Sequence variants of a minibinder against Marinicella 7,8-dihydroneopterin aldolase

The surface that the binder covers on this target, 7,8-dihydroneopterin aldolase from Marinicella, consists mainly of the end of a helix and the loop after it, where aromatic and acidic side chains lie close together. All structures and binding effects described here are computed, and none is measured.

Target sequence: MDKILIRQLKVDAIIGIHEWEKQNKQALILDLDLSFDCKPAAKSDDINDTLDYFKVCQQLTDFISASRFELIETLAEKSAQMILDYYPCKKVKLSLFKPEAINNTDAVGVRITRSQ

Starting binder, 79 residues: GLSAEEAIRKALRESVRAKHEKKLSEKEFIDDLVSRARELVREGLVTEEDLIRVFRIMKKEGRFSEEQVEDILRRALSQ

In silico complex, binder last:
């Protein structure tokens, strides 16, 4: 199955269990693989035949930036659910990173895969 | 069975798939979703209160404007 790729979607959000995390936004980084058959859009060159990755990015940014979840697992789950609910995507692979969470790593995060 | 929210989200996914496959306009997509939502309530699979709650969550999730949610609910909950 073809995939539409979104790489390094950066969103500032409230995330975490600690009080200092609840007072300040942290930078989060998302990578997405969206399973979608690209052949019809490639044939027609018509935006109406594709999965609108611009809207996906805008919707995720707005949702995540307004969210206040404690766990990155919950945020990742809700984000994947939104993509599957609102877009003609067969499967989503989603990685969500907190690059500022642990000083001696580049990032910690979660990767999930969900399908219709 | 499915929770009320799961049932409504499943109906939404079916409407989204139909929109893509049949190249429906936004109006036609909303018409299809209203029809599926009415059927869920008519069959007793979800309550009217469940429908209201879940569509307001969907508004917060950014898919539907306030005007669209009010239109969907008015049409789905009418006789």

Each variant is made from and compared with the reference, the best design up to that point. The starting binder is the first reference.

Variant 1. The edit is phenylalanine in place of Met58, which lies in the binder's third helix against target Tyr86. The variant is a better predicted binder and becomes the reference. Phe58 also rests on Tyr86, and its rigid ring may fit the tyrosine better than a flexible methionine does.

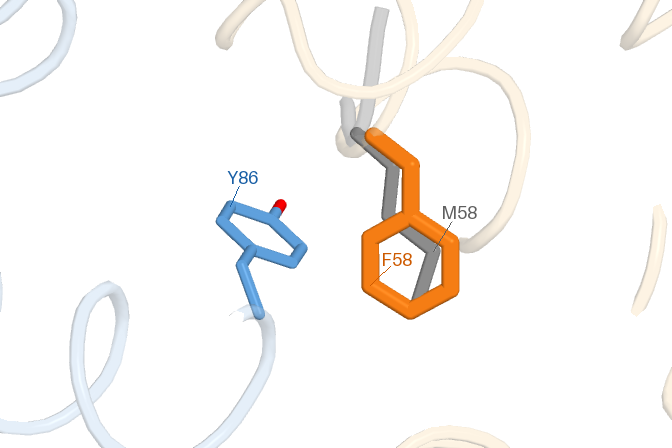
Phenylalanine in place of Met58 beside target Tyr86, with the old side chain gray, the new one orange and the target's residues blue. Throughout, dashed lines are the polar contacts of just the one model drawn; the text counts only contacts that most of the models share.

Variant 2. The binder takes glutamate in place of Asp31, a second-helix residue with no steady target contact, and glycine in place of Arg63, a loop residue lying against target Tyr86. The pair is predicted to be advantageous and is carried forward. Glu31 makes no lasting contact, Gly63 only grazes target Gln59 and Tyr86, and binder Phe58 loosens from Tyr86. These contacts do not explain the gain, and neither edit can be credited alone.

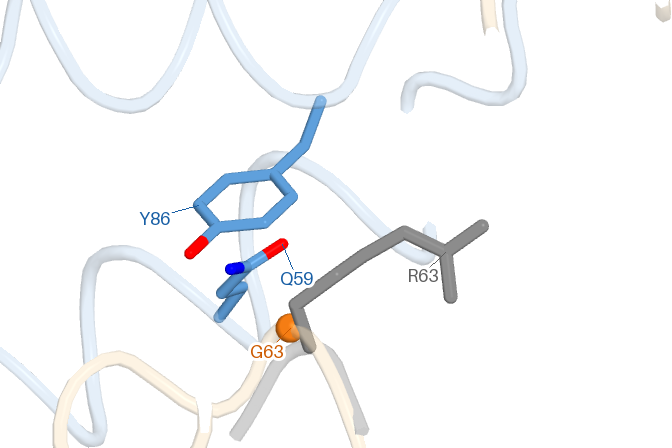
Glycine in place of Arg63, with target Gln59 and Tyr86.

Variant 3. Glutamate stands in place of Lys22 in the first helix, and threonine in place of Lys60 in the third. Neither lysine touches the target steadily. The edits are predicted to be harmless but no improvement, so the reference stays. The new residues also stay clear of the interface, which probably explains the tolerance.

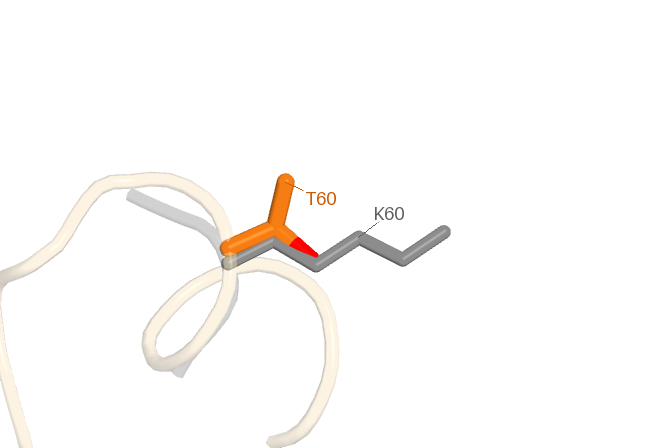
Threonine in place of Lys60, with no target residue near enough to draw.

Variant 4. The edits are alanine in place of Lys60 and arginine in place of Glu70, in the fourth helix, both sites without steady target contact. By the model, the variant is about as likely to bind as the reference, which is retained. No contact forms at either site, and charge there seems to matter little.

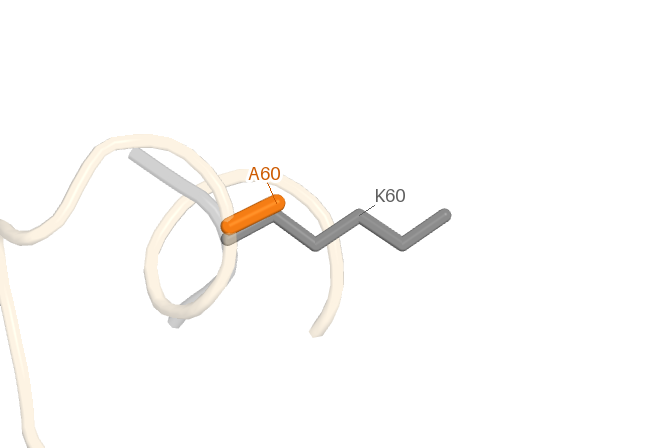
Alanine in place of Lys60, with no target residue within drawing range.

Variant 5. The binder has aspartate in place of Glu61 and glutamine in place of Gly62. Glu61, in the third helix, lies against target Met82 and hydrogen-bonds to Tyr86 and, through its backbone, to Gln59; Gly62, in the following loop, brushes Gln59. This is a far poorer predicted binder and is discarded. The model cannot place it on the target with confidence. Aspartate may be too short to reach Tyr86, or the loop may need glycine's flexibility.

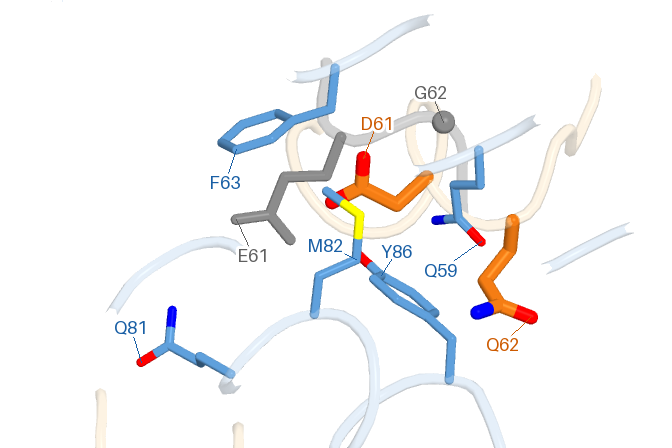
Aspartate in place of Glu61 and glutamine in place of Gly62, laid onto the reference pose with target Gln59, Phe63, Gln81, Met82 and Tyr86.

Variant 6. Isoleucine is in place of Arg13, and tryptophan in place of Phe64. From the first helix, Arg13 forms a salt bridge with target Asp85 and lies against Leu84 and Gln116, while Phe64, in a loop, skims Tyr86. The combination is predicted to be very damaging and is dropped. The binder docks differently, with Ile13 on target Asp62 and Trp64 against Arg68, hydrogen-bonded to the Ala66 backbone. Loss of the salt bridge may release the original pose, though the bulkier ring could contribute.

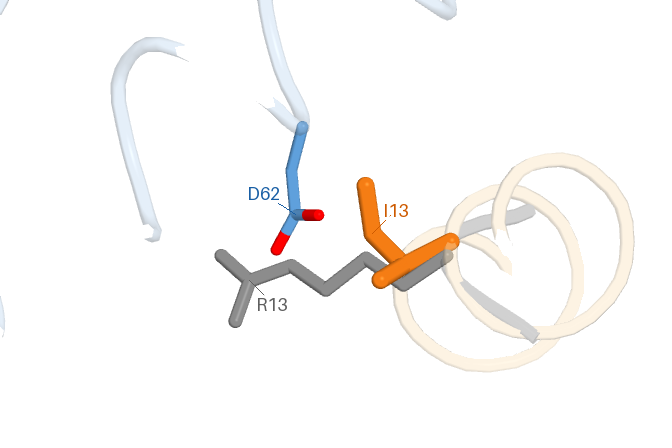
Isoleucine in place of Arg13 beside target Asp62, with the old binder laid onto the new pose.

Variant 7. The edits are serine in place of Val16, which sits in the first helix against target Tyr86, Tyr87 and Pro88, and methionine in place of Phe58, now only lightly touching Tyr86. Far inferior by the score, the variant is set aside. Ser16 keeps Tyr86 and hydrogen-bonds to the target's Asp85 backbone but loses Tyr87 and Pro88, and Met58 grazes Tyr86. A small polar group probably covers this nonpolar patch poorly, although undoing the edit of variant 1 may share the cost.

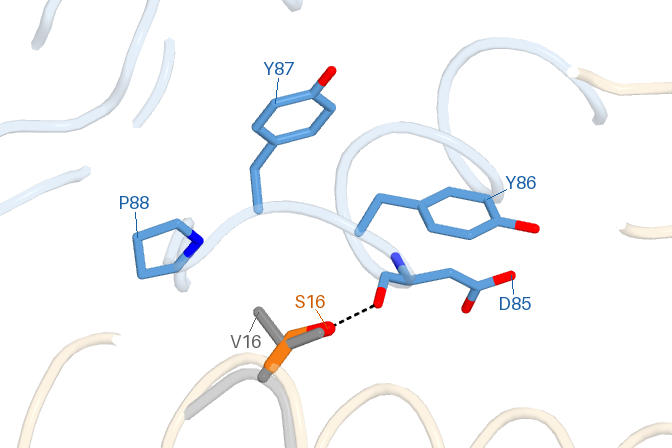
Serine in place of Val16, with target Asp85, Tyr86, Tyr87 and Pro88.

Variant 8. The sole edit is glutamate in place of Arg13, the salt-bridge partner of target Asp85. It is predicted to be very harmful and is not kept. No reliable docking emerges. The edit removes an attraction and would set one carboxylate beside another, a likely source of repulsion.

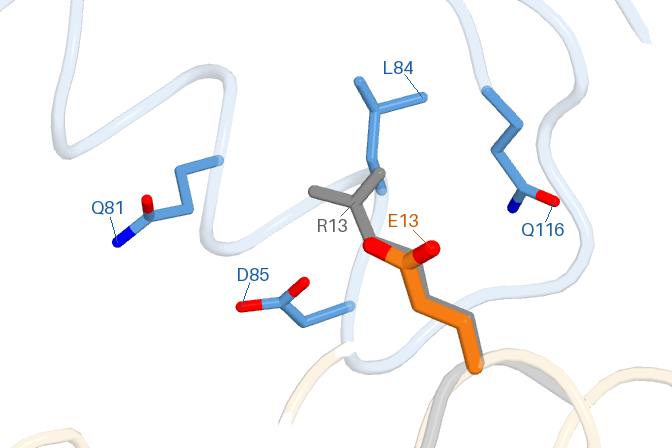
Glutamate in place of Arg13, laid onto the reference pose with target Gln81, Leu84, Asp85 and Gln116.

Variant 9. Alanine stands in place of Arg9, which lies one helical turn before Arg13, against target Gln81, and also pairs with Asp85. The variant is much less likely to bind, by the model, and the reference stands. Its position on the target is uncertain. Alanine has neither the reach nor the charge of arginine, and Arg13 alone appears insufficient to hold this site.

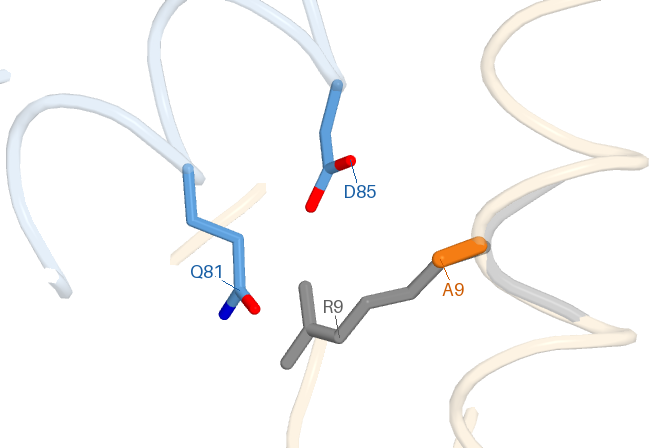
Alanine in place of Arg9, laid onto the reference pose with target Gln81 and Asp85.

Variant 10. The binder takes leucine in place of Lys23, a loop residue salt-bridged to target Asp49, and leucine in place of Phe58, at the edge of target Tyr86. The result is a poorer predicted binder and is not adopted. Leu23 scarcely reaches Asp49, and Leu58 makes a backbone hydrogen bond to Tyr86. The lost charge pair, the lost ring or both may be responsible.

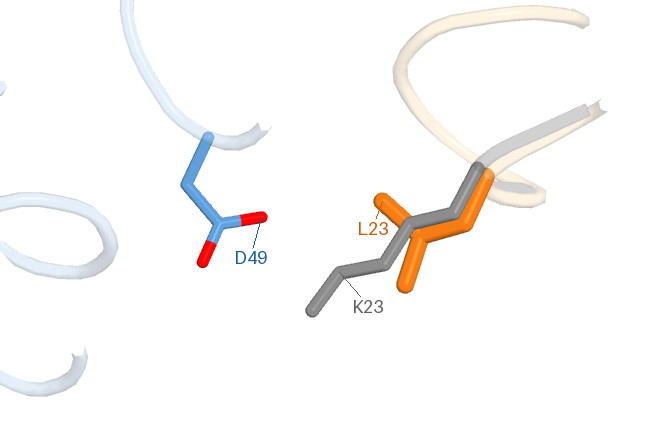
Leucine in place of Lys23, with target Asp49.

Variant 11. Isoleucine is in place of Arg9 and tyrosine in place of Arg13, the two residues that pair with target Asp85. Together they are predicted to be severely damaging, and the reference is unchanged. The model settles on no dependable arrangement. In line with variants 8 and 9, uncharged bulk seems no substitute for the arginines.

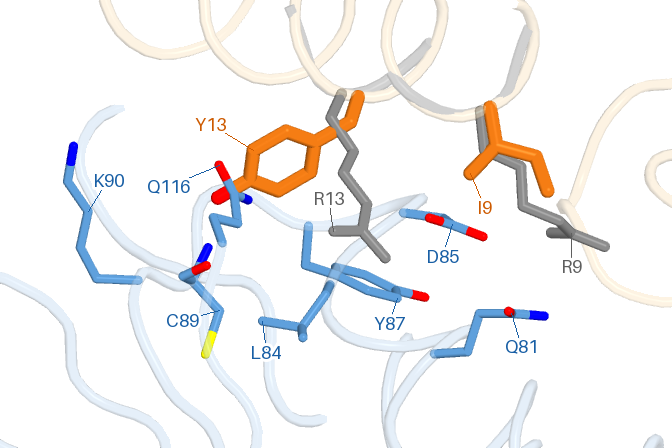
Isoleucine in place of Arg9 and tyrosine in place of Arg13, laid onto the reference pose with target residues including Gln81, Leu84, Asp85 and Gln116.

Variant 12. The edits are leucine in place of Lys23, the partner of target Asp49, and aspartate in place of Phe58, beside target Tyr86. The variant is far inferior by the score and is dropped. Leu23 rests on target Asn48, while Asp58 hydrogen-bonds to Tyr86 but sits near the like charge of Asp85. Binder Glu61 loses its hydrogen bonds to Gln59 and Tyr86 and shifts from Met82 to target Phe63. Variant 10 shares Leu23, so the additional loss points to Asp58, plausibly through repulsion.

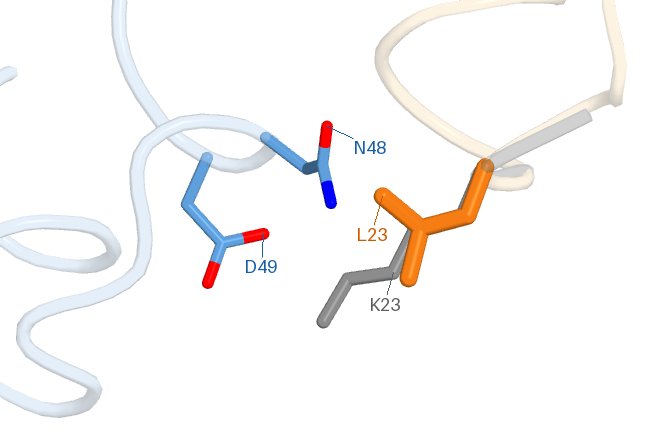
Leucine in place of Lys23, with target Asn48 and Asp49.

Variant 13. The first helix takes leucine in place of Lys10 and lysine in place of Glu14, neither of which contacts the target steadily. The edits are predicted to be helpful, and this variant becomes the reference. The new side chains make no steady contact either, leaving the gain unexplained. An indirect effect on the helix bearing Arg9 and Arg13 is possible.

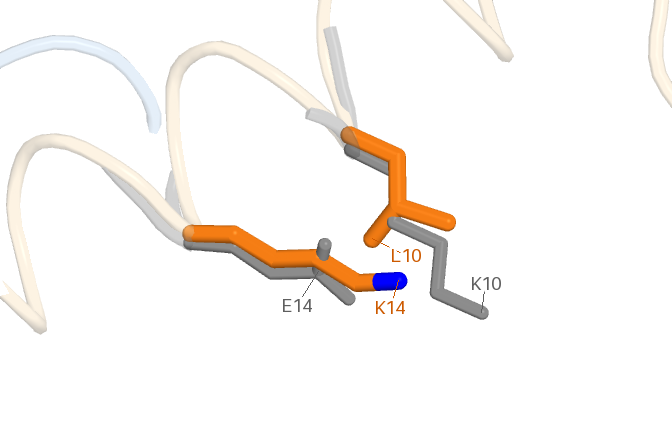
Leucine in place of Lys10 and lysine in place of Glu14, with no target residue close enough to draw.

Variant 14. Alanine stands in place of Leu12, a first-helix residue against target Asp85 and Tyr86, and glutamine in place of Arg13, which lies on Leu84 and pairs with Asp85. By the model, binding is far less likely, and the edits are discarded. Ala12 loses Tyr86 and only brushes Asp85. Gln13 keeps its packing but offers Asp85 a neutral hydrogen bond, and binder Arg17 gains one to target Gln116. These bonds apparently cannot make up for the combined loss of charge and nonpolar contact.

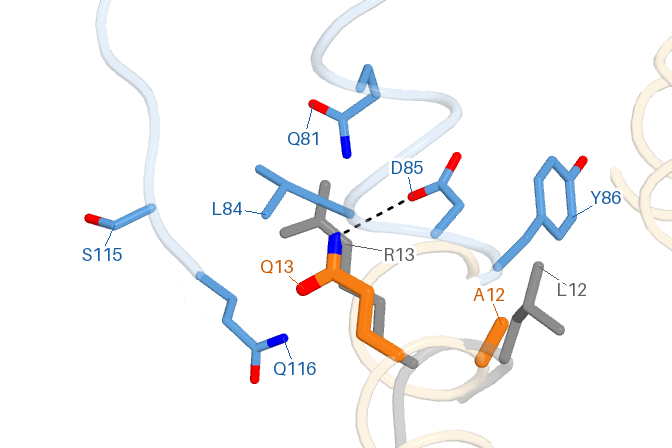
Alanine in place of Leu12 and glutamine in place of Arg13, with target residues including Leu84, Asp85 and Tyr86.

Variant 15. The edit is tryptophan in place of Phe58, which in the current reference rests on target Tyr86. A far poorer predicted binder results, and phenylalanine is retained. Trp58 still lies against Tyr86, and binder Arg9 gains a hydrogen bond to target Gln81, so the contacts show no clear cause. The larger ring may be hard to accommodate.

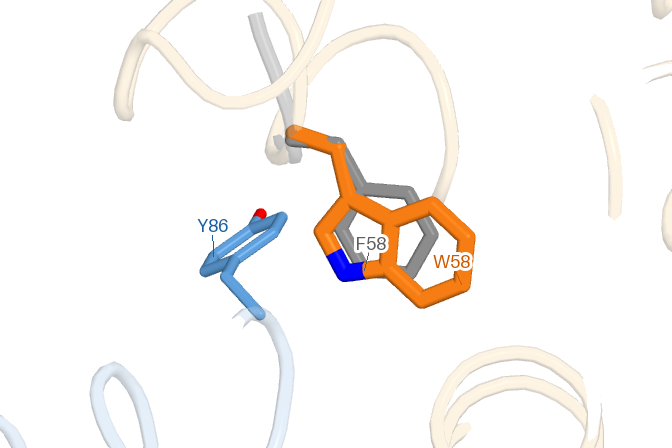
Tryptophan in place of Phe58, with target Tyr86.

Variant 16. Glutamine is in place of His20, which lies late in the first helix against target Phe36, Asp49 and Pro88. The edit is predicted to be harmful and is not carried forward. Gln20 keeps Phe36 and Pro88 and hydrogen-bonds to the Asp49 backbone. Histidine's flat ring probably fits the phenylalanine and proline better than a flexible amide does.

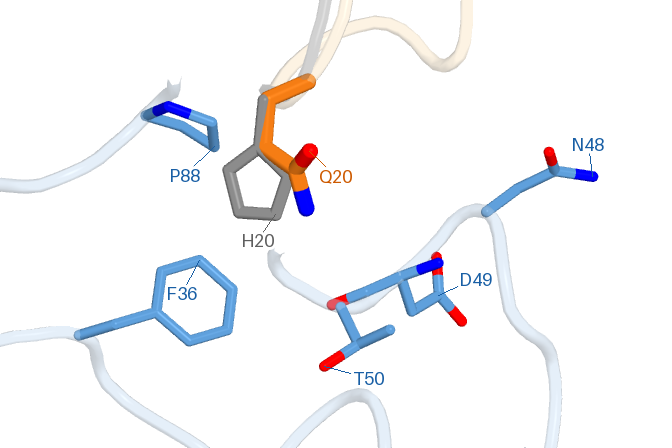
Glutamine in place of His20, with target Phe36, Asn48, Asp49, Thr50 and Pro88.

Variant 17. The binder takes arginine in place of Lys23, the partner of target Asp49, and leucine in place of Glu61, which lies against target Phe63 and Met82 and hydrogen-bonds to Tyr86. The pair is predicted to be highly damaging and is dropped. Arg23 preserves the salt bridge. Leu61 keeps Phe63, Met82 and the backbone bond to Gln59, and removes a like charge near Asp85, but loses Tyr86. That loss is the likelier cause, although neither edit is tested alone.

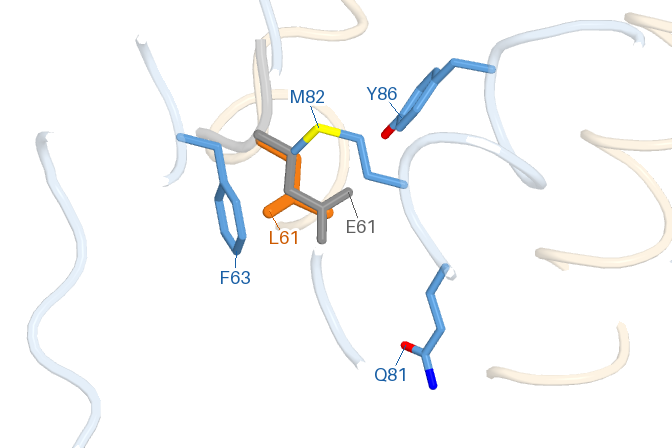
Leucine in place of Glu61, with target Phe63, Gln81, Met82 and Tyr86.

The best design overall is variant 13, a far better predicted binder than the start, with a confidently modelled interface. It carries Leu10, Lys14, Glu31, Phe58 and Gly63.

Final sequence: GLSAEEAIRLALRKSVRAKHEKKLSEKEFIEDLVSRARELVREGLVTEEDLIRVFRIFKKEGGFSEEQVEDILRRALSQ

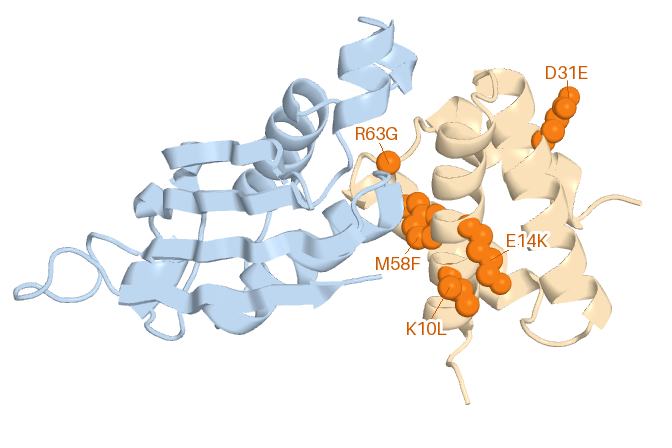
The final complex, with the target pale blue, the binder pale orange and the side chains that differ from the start as orange spheres.

The predictions favor a binder built around target Asp85 and Tyr86. Asp85 is best met by long, positive side chains, the binder's Arg9 and Arg13. Tyr86 is best surrounded by nonpolar Leu12, Val16, Phe58 and Phe64, with Glu61 supplying a hydrogen bond. Farther along, the model prefers histidine at binder position 20, against target Phe36 and Pro88, and probably a positive residue at 23, facing Asp49. The evidence for positions 12, 16, 23, 61 and 64 comes only from paired edits.

The predictions disfavor removing either arginine, placing an acid at binder position 13 or 58, enlarging Phe58 to tryptophan, and trading nonpolar packing for an isolated hydrogen bond. Binder positions 22, 60 and 70, which make no steady contact with the target, appear free to vary.